Researcher: The target is a carrier domain-containing protein from Streptomyces.

Target sequence: MKVSTQDQVAEVWRELLELDAVAVDQDFFELGGHSMLAVQVLYRLTEVTGVELALEDFFELGTIEEVAAELDRQRADRPAAELVFEGEL

Starting antibody Fv, numbered sequentially along each chain: VH: EVQLQESGPSLVKPSQTLSLTCSVTGDSITSSSWSWIRKFPGNKLEYMGYISRAGRTVYHPSLKSRISITRDTSKNQHYLQLSSVTTEDTATYYCANLVKGYWGEGTLVTVSA VL: DIVLTQSPATLSVTPGDSVSLSCRASQSLYFDLHWYQQKSHESPRLLIKYASILMSGIPSRFSGSGSGTDFTLSINSVETEDFGMYFCQQSFTRPLTFGGGTKLEIK

The predicted pose of the binder on its target:
Amino acid sequence: MKVSTQDQVAEVWRELLELDAVAVDQDFFELGGHSMLAVQVLYRLTEVTGVELALEDFFELGTIEEVAAELDRQRADRPAAELVFEGEL
Amino acid sequence: EVQLQESGPSLVKPSQTLSLTCSVTGDSITSSSWSWIRKFPGNKLEYMGYISRAGRTVYHPSLKSRISITRDTSKNQHYLQLSSVTTEDTATYYCANLVKGYWGEGTLVTVSA
Amino acid sequence: DIVLTQSPATLSVTPGDSVSLSCRASQSLYFDLHWYQQKSHESPRLLIKYASILMSGIPSRFSGSGSGTDFTLSINSVETEDFGMYFCQQSFTRPLTFGGGTKLEIK
């Protein structure tokens, strides 16, 4: 069973924002986020997905669904040998 | 080279809707987010809001009831509408890409009876 | 909202002088503070992002320092083209806010 990128991002959101549930279209900063938490989110997302997303891209994206879509887009653009998979069984 | 140009009326009457267009050349407006900022007399800058790559909007809370940012991807333009204007909305309005640091030339809008 | 207080409001100098402009935040921004220059009848120009990263094409006489609540823009040997307004801007959280500006003018 594979965990979707969106589910991975949502889990990171819930953990770092300390929320029980978040909608995938809610803005990170409207949920109480700020740039220091965003740095921590990006560190965790790199650990979980293997894709390093720039802080500037995070500010433009702002939501779980937009961040997940961008992570998936960047995975598709990378050479296959550089990908790091997490959540595989 | 990316260029942004604001256009629209320079004079708007109180209670009307202010409508501005930002024309973008040299980049697709769906490749990043685009913001509106205004500068009041006295050099005070106010961030108004943005439209994301996916078309999602985020507005300054004080403007949320009166502001609308939209886009037309086929024309590579995005738009600002600010309803129920008063003389306090007199400002120079800029469109911008704050991440890349691109700003338009700005357009002065005067709200006057 | 995060308040950014810039000082001095006006700084009068002779070309060749070195100067420092201050921006103080009402809460910690860590490094999330940016500096803009705006000359008369021009749009703002981004000089420095994230407190200290000089933008491409900006002369090396400009530098930024600071973190947390206290930030400084330094200009080493002011040139005549540098006169104008300078604004700091935070993107730590929403809404994004700007400082009130420092006018750099010829003495």
């Amino acid at each position: 069973m594979k965990v979707s990128t969106q589910d991975q991002v949502a889990e990171v959101w819930r953990e770092l924002l300390e929320l029980d549930a978040v909608a995938v279209d809610q803005d990170f900063f409207e949920l109480g986020g700020h740039s220091m938490l965003a740095v921590q989110v990006l560190y965790r997302l790199t650990e979980v997905t293997g894709v390093e997303l720039a802080l500037e891209d995070f500010f433009e994206l702002g939501t779980i669904e937009e961040v997940a879509a961008e992570l998936d887009r960047q995975r598709a653009d990378r050479p296959a040998a550089e990908l790091v998979f997490e959540g595989e069984l | 080279e990316v260029q942004l140009q604001e256009s629209g009326p320079s004079l708007v009457k109180p209670s009307q809707t202010l409508s501005l267009t930002c024309s973008v050349t040299g980049d697709s407006i769906t490749s990043s987010s685009w913001s509106w900022i205004r500068k009041f007399p006295g050099n005070k800058l106010e961030y108004m809001g943005y439209i994301s790559r996916a078309g999602r909007t985020v507005y300054h809370p004080s403007l949320k009831s009166r502001i609308s940012i939209t886009r037309d991807t086929s024309k590579n333009q995005h738009y600002l509408q600010l309803s129920s204007v008063t003389t306090e909305d007199t400002a120079t309005y800029y469109c911008a890409n704050l991440v890349k640091g691109y700003w338009g030339e700005g357009t002065l809008v005067t709200v006057s009876a | 909202d995060i308040v950014l207080t810039q000082s001095p409001a006006t700084l009068s100098v002779t070309p060749g002088d070195s100067v420092s402009l201050s921006c103080r935040a009402s809460q910690s921004l860590y490094f999330d503070l940016h500096w803009y220059q705006q000359k008369s009848h021009e749009s703002p120009r981004l000089l420095i992002k994230y407190a200290s990263i000089l933008m491409s094409g900006i002369p090396s006489r400009f530098s930024g320092s600071g973190s947390g609540t206290d930030f400084t823009l330094s200009i080493n040997s002011v040139e005549t083209e540098d006169f104008g307004m300078y604004f700091c801007q935070q993107s730590f959280t929403r809404p994004l806010t700007f400082g009130g500006g420092t006018k750099l003018e010829i003495k």

Modeller: Every effect described here comes from comparing predicted structures and their interfaces, so both structures and outcomes are computed rather than measured.

Researcher: What does light-chain L29R, in CDR-L1, do?

Modeller: It is predicted to impair binding. L29 has no consistent contact with the target, yet the mutant cannot be placed with confidence. The leucine may support the loop's shape, though the contacts cannot show this. The starting antibody remains the working design.

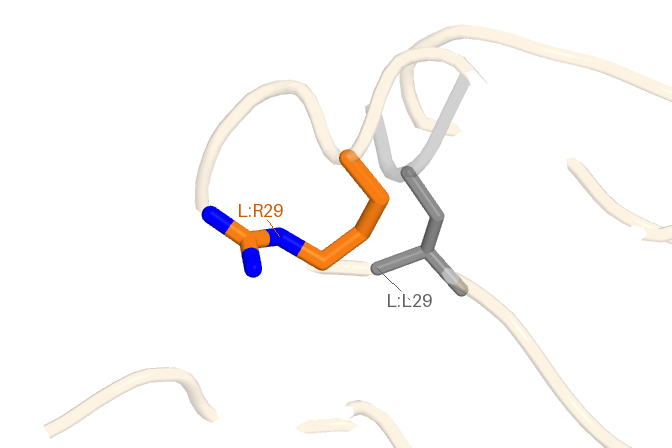
Light-chain L29R has no target residue near enough to draw; close-ups show old side chains in gray, new ones in orange and target residues in blue. These views use one predicted model apiece and draw its polar contacts as dashes; the text counts only contacts that most of the models share.

Researcher: What about light-chain K49I+Y50V+R94M?

Modeller: Predicted affinity decreases sharply, and no reliable pose emerges. In the working design, framework K49 grazes target E56, Y50 in CDR-L2 lies against target L55 and E56, and R94 in CDR-L3 forms a salt bridge with target D27 while resting on F29. The mutant gives up two positive charges and an aromatic ring together, so no single mutation can be blamed.

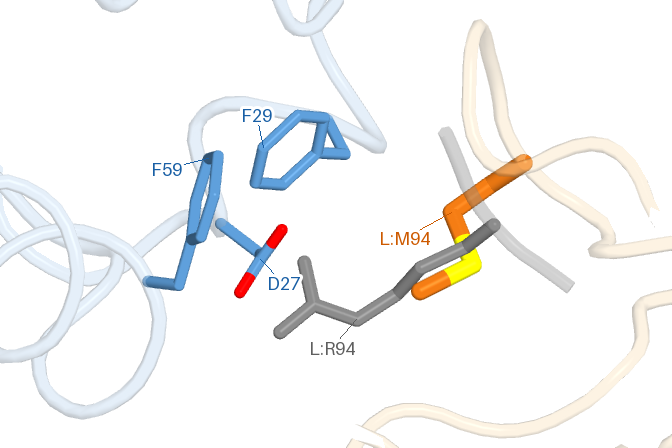
Light-chain R94M, with target D27, F29 and F59.

Researcher: And light-chain R94N alone?

Modeller: The modelled interface deteriorates badly, again without a trustworthy pose. Asparagine is short and neutral, so it probably cannot replace arginine's reach across target F29 or its charge beside D27. R94 stays.

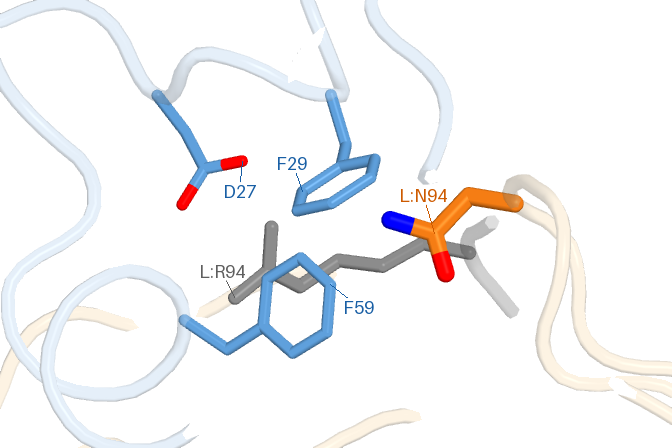
Light-chain R94N, with target D27, F29 and F59.

Researcher: How does heavy-chain S52R with light-chain Y30F+S91E fare?

Modeller: Predicted affinity is essentially unchanged. In CDR-H2, R52 replaces serine's hydrogen bond to target E66 with salt bridges to D27 and E66 and a hydrogen bond to the L61 backbone. However, heavy-chain R56 loses its own links to D27 and L61, bonding to the target D25 backbone instead, so the new arginine seems mostly to take over an existing job. Light-chain F30 still rests on target M36, and light-chain E91 only brushes target S35 and F59, as serine does. None is kept.

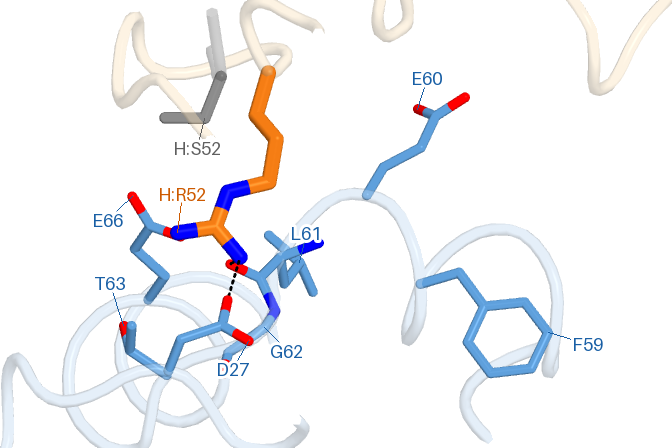
Heavy-chain S52R, with target D27, E66 and the stretch from F59 to T63.

Researcher: What happens with heavy-chain R53M and light-chain D32H+R94L?

Modeller: They are predicted to impair binding severely, leaving the pose uncertain. The mutations remove heavy-chain R53's salt bridges to target D57, E60 and E70, the aspartate in CDR-L1 that hydrogen-bonds to target S35, and light-chain R94's pairing with target D27. Losing positive charge against this acidic surface is a plausible cause, but the effects cannot be separated.

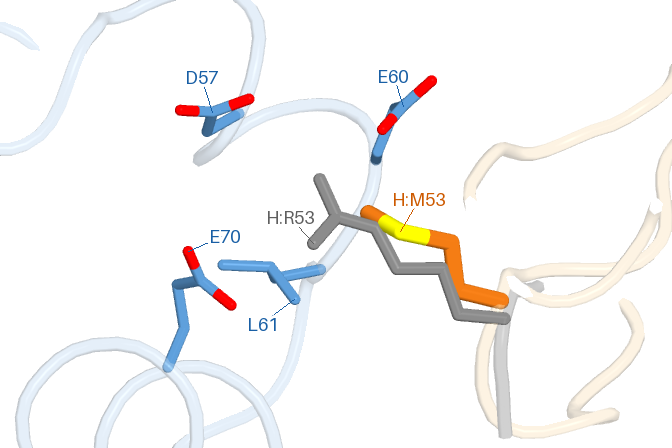
Heavy-chain R53M, laid onto the working design's pose, with target D57, E60, L61 and E70.

Researcher: What does light-chain F92Y do in CDR-L3?

Modeller: The modelled interface holds about level. F92 sits against target H34 and makes a backbone-to-backbone hydrogen bond with S35. Tyrosine preserves both, adding a hydrogen bond to H34 and contact with M36. Either ring appears to suit the site, and F92 stays.

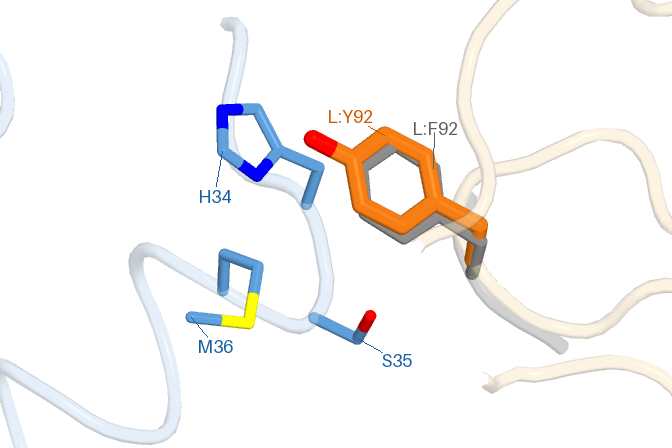
Light-chain F92Y, with target H34, S35 and M36.

Researcher: And heavy-chain A54H, in CDR-H2?

Modeller: Predicted affinity hardly moves. Alanine only skims target E66, whereas histidine hydrogen-bonds to it and leans on both E66 and E70. There is room for a larger residue, but the added contacts bring no clear benefit, so it is not adopted.

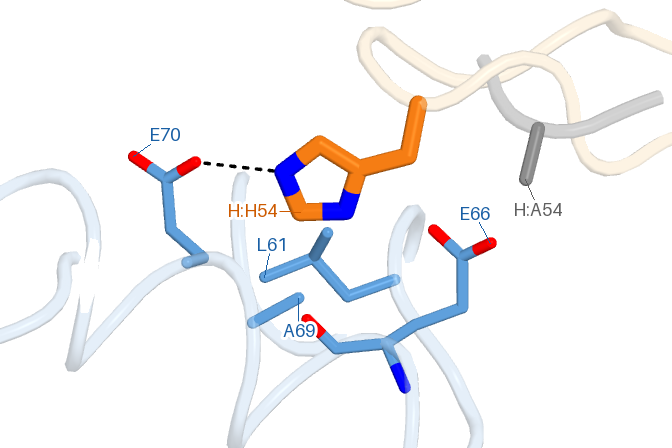
Heavy-chain A54H, with target L61, E66, A69 and E70.

Researcher: What about heavy-chain S52T?

Modeller: This is predicted to improve binding, and the mutant becomes the working design. The contacts do not explain why: serine's hydrogen bond to target E66 gives way to glancing contact with E60 and E66, and light-chain R94 loses its salt bridge to target D27. Threonine's branched side chain might steady CDR-H2, but that is conjecture.

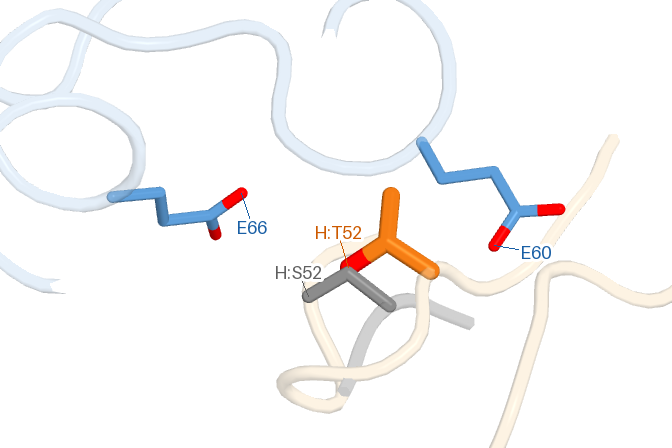
Heavy-chain S52T, with target E60 and E66.

Researcher: How does light-chain F92Y behave on that background?

Modeller: It leaves the modelled interface about as good as before. Phenylalanine already covers target H34 and M36 here. Tyrosine adds a hydrogen bond to H34 and further contact with S35, but the hydroxyl again seems dispensable. We keep F92.

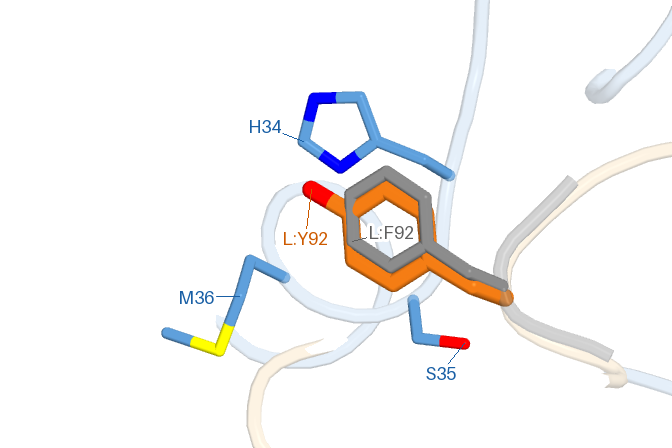
Light-chain F92Y in the T52 background, with target H34, S35 and M36.

Researcher: What comes of heavy-chain V58R, in CDR-H2?

Modeller: Predicted affinity decreases. Valine is only just in reach of target D27, while arginine forms a salt bridge with it and hydrogen-bonds to the L61 backbone. Meanwhile, heavy-chain R56 loses its D27 salt bridge and its contact with target T63. As with S52R, the new arginine appears to compete with R56 for the same partner. V58 stays.

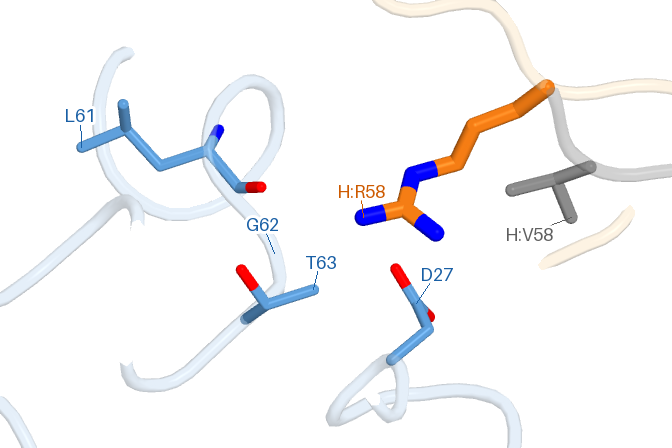
Heavy-chain V58R, with target D27, L61, G62 and T63.

Researcher: And heavy-chain S31N with light-chain T93V?

Modeller: There is no appreciable change in predicted affinity. Neither serine nor asparagine at this CDR-H1 position holds any lasting contact with the target. In CDR-L3, valine exchanges threonine's hydrogen bond to the target G33 backbone for packing against H34. That suggests position 93 tolerates a nonpolar side chain, though neither mutation is retained.

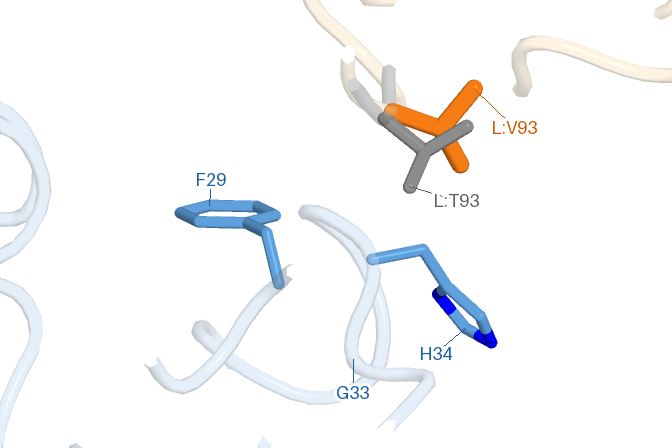
Light-chain T93V, with target F29, G33 and H34.

Researcher: What do heavy-chain V99N and light-chain T93L+R94K do?

Modeller: The modelled interface improves, and all three enter the working design. In CDR-H3, valine simply rests on target E56; asparagine keeps that contact and hydrogen-bonds to the E56 backbone, D57 and E60, as suits an amide among acids. Light-chain L93 trades the bond to target G33 for packing on H34.

Light-chain R94 has only its contact with target F29 at this stage, whereas K94 restores the D27 salt bridge, lies along F29 and F59, and hydrogen-bonds to the F59 backbone. Heavy-chain Y50 also engages target E60. Lysine fits the idea that position 94 favors a long, positive side chain, but no mutation can take the credit alone.

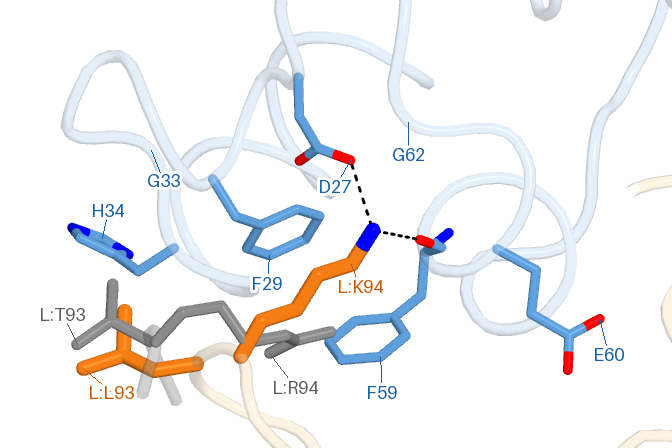
Light-chain T93L+R94K, with target residues including D27, F29, G33, H34 and F59.

Researcher: How about heavy-chain S33N+R53E with light-chain Y30D?

Modeller: A large decrease in affinity is predicted. Heavy-chain N33, in CDR-H1, keeps serine's hydrogen bond and packing with target E60, and light-chain D30 still meets target M36, though without an aromatic ring. Heavy-chain R53 pairs with target E70 and lies against R73; glutamate instead puts negative charge beside E70. Repulsion is a likely contributor, although it is not tested separately. The working design stands.

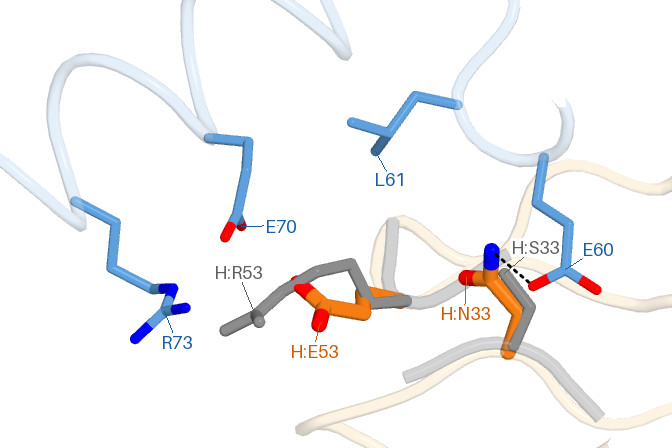
Heavy-chain S33N+R53E, with target E60, L61, E70 and R73.

Researcher: What is the effect of heavy-chain A54G with light-chain Y50L?

Modeller: The pair is predicted to impair binding greatly. Light-chain Y50 packs against target L55 and hydrogen-bonds to E56, including its backbone, while leucine makes no stable contact. Glycine gives up most of alanine's contact with target E66, and heavy-chain Y50 loses its hold on target E60. I suspect the missing tyrosine most, but glycine could also loosen CDR-H2. Both are discarded.

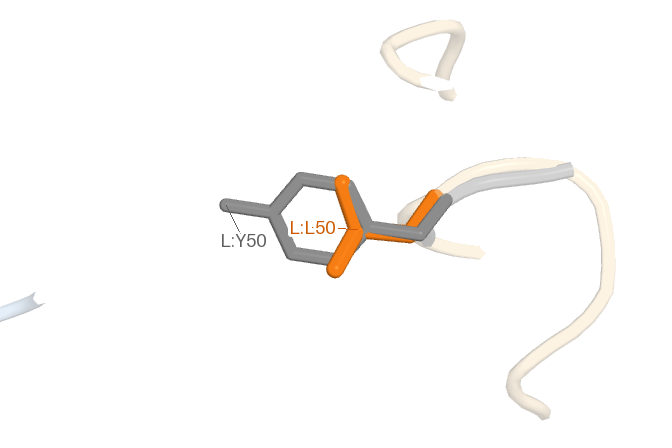
Light-chain Y50L, with the previous binder laid onto the new pose and no target residue near enough to draw.

Researcher: And light-chain F92P?

Modeller: Here the modelled interface deteriorates markedly. Phenylalanine's contacts with target H34 and M36 disappear, as does the backbone hydrogen bond with S35, and proline sits against F29 and F59 instead. Light-chain Y50 also comes away from target L55. Proline lacks both an aromatic ring and a backbone NH, which may explain why tyrosine is tolerated and proline is not. F92 remains.

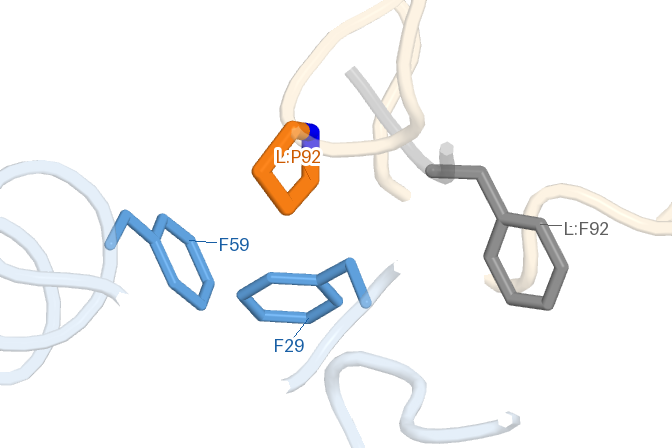
Light-chain F92P, with the previous binder laid onto the new pose, beside target F29 and F59.

Researcher: What does heavy-chain Y50E do in CDR-H2?

Modeller: Predicted affinity decreases steeply, and the complex has no dependable pose. The tyrosine lies against target E60 and hydrogen-bonds to its backbone. Glutamate removes the ring and would bring one acid close to another, probably a double cost. Y50 is kept.

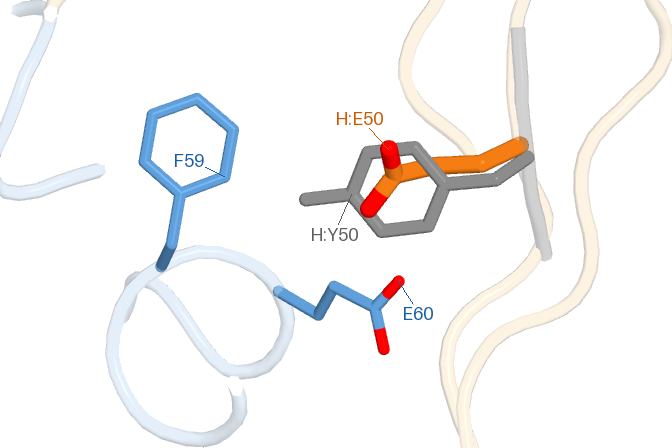
Heavy-chain Y50E, laid onto the working design's pose, with target F59 and E60.

Researcher: What about heavy-chain S33A with light-chain D32I?

Modeller: Together they are predicted to improve binding substantially, and both are carried forward. Alanine loses serine's hydrogen bond to target E60 but stays packed against it. Isoleucine replaces aspartate's hydrogen bond to target S35 with packing, while light-chain S91 and F92 gain backbone hydrogen bonds to S35. Heavy-chain R53 loses its salt bridge to target E70. Removing a charge that is costly to bury may let S35 settle against CDR-L3, but neither mutation is tested alone.

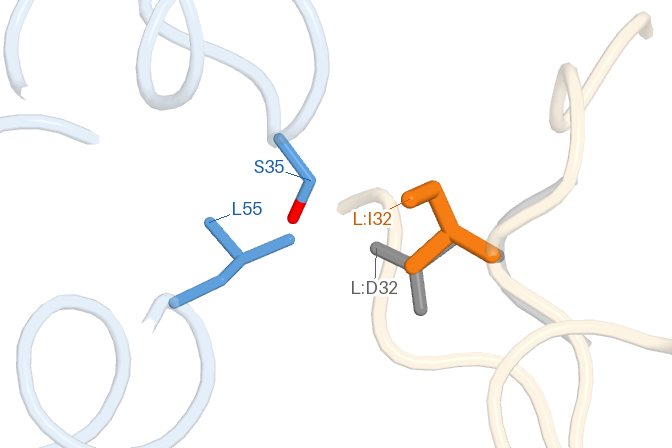
Light-chain D32I, with target S35 and L55.

Researcher: Which design is best overall?

Modeller: That mutant, which carries heavy-chain S33A+S52T+V99N and light-chain D32I+T93L+R94K. Its predicted affinity is far above that of the start, and its interface is modelled with confidence.

Its sequence is: VH: EVQLQESGPSLVKPSQTLSLTCSVTGDSITSSAWSWIRKFPGNKLEYMGYITRAGRTVYHPSLKSRISITRDTSKNQHYLQLSSVTTEDTATYYCANLNKGYWGEGTLVTVSA VL: DIVLTQSPATLSVTPGDSVSLSCRASQSLYFILHWYQQKSHESPRLLIKYASILMSGIPSRFSGSGSGTDFTLSINSVETEDFGMYFCQQSFLKPLTFGGGTKLEIK

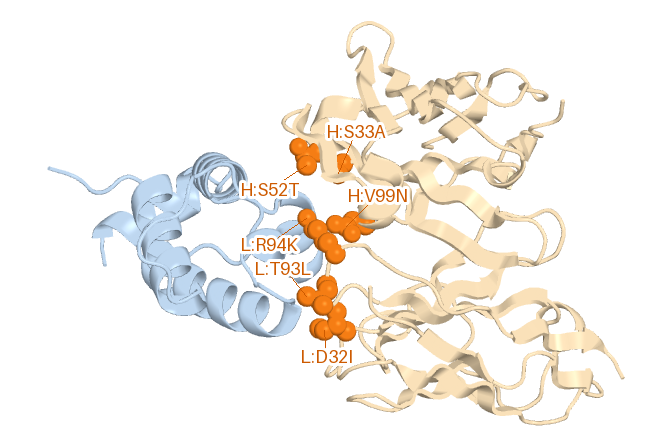
The final complex, with the target pale blue, the binder pale orange and side chains that differ from the start as orange spheres.

Researcher: What does this target want from a binder?

Modeller: The predictions favor hydrogen-bond donors and well-placed positive charge along its acidic surface. Heavy-chain N99 bonds to target E56, D57 and E60, heavy-chain T52 meets target E66, and heavy-chain R56 bridges target D27 and E66. Light-chain 94 appears to need a long, positive side chain that reaches target D27 across F29 and F59.

They also favor keeping the aromatic rings: heavy-chain Y50 against target E60, light-chain Y50 against target L55 and E56, and phenylalanine or tyrosine at light-chain 92, with its backbone free to bond to target S35. The best design has nonpolar light-chain I32 and L93 against target S35 and H34, and a small heavy-chain A33 against target E60, although these all arrive in combinations.

The predictions argue against acids at heavy-chain 50 and probably 53, proline at light-chain 92, and arginine at light-chain 29 or heavy-chain 58. Extra hydrogen bonds or salt bridges are not enough in themselves for a predicted gain, especially when they only displace a neighbor's.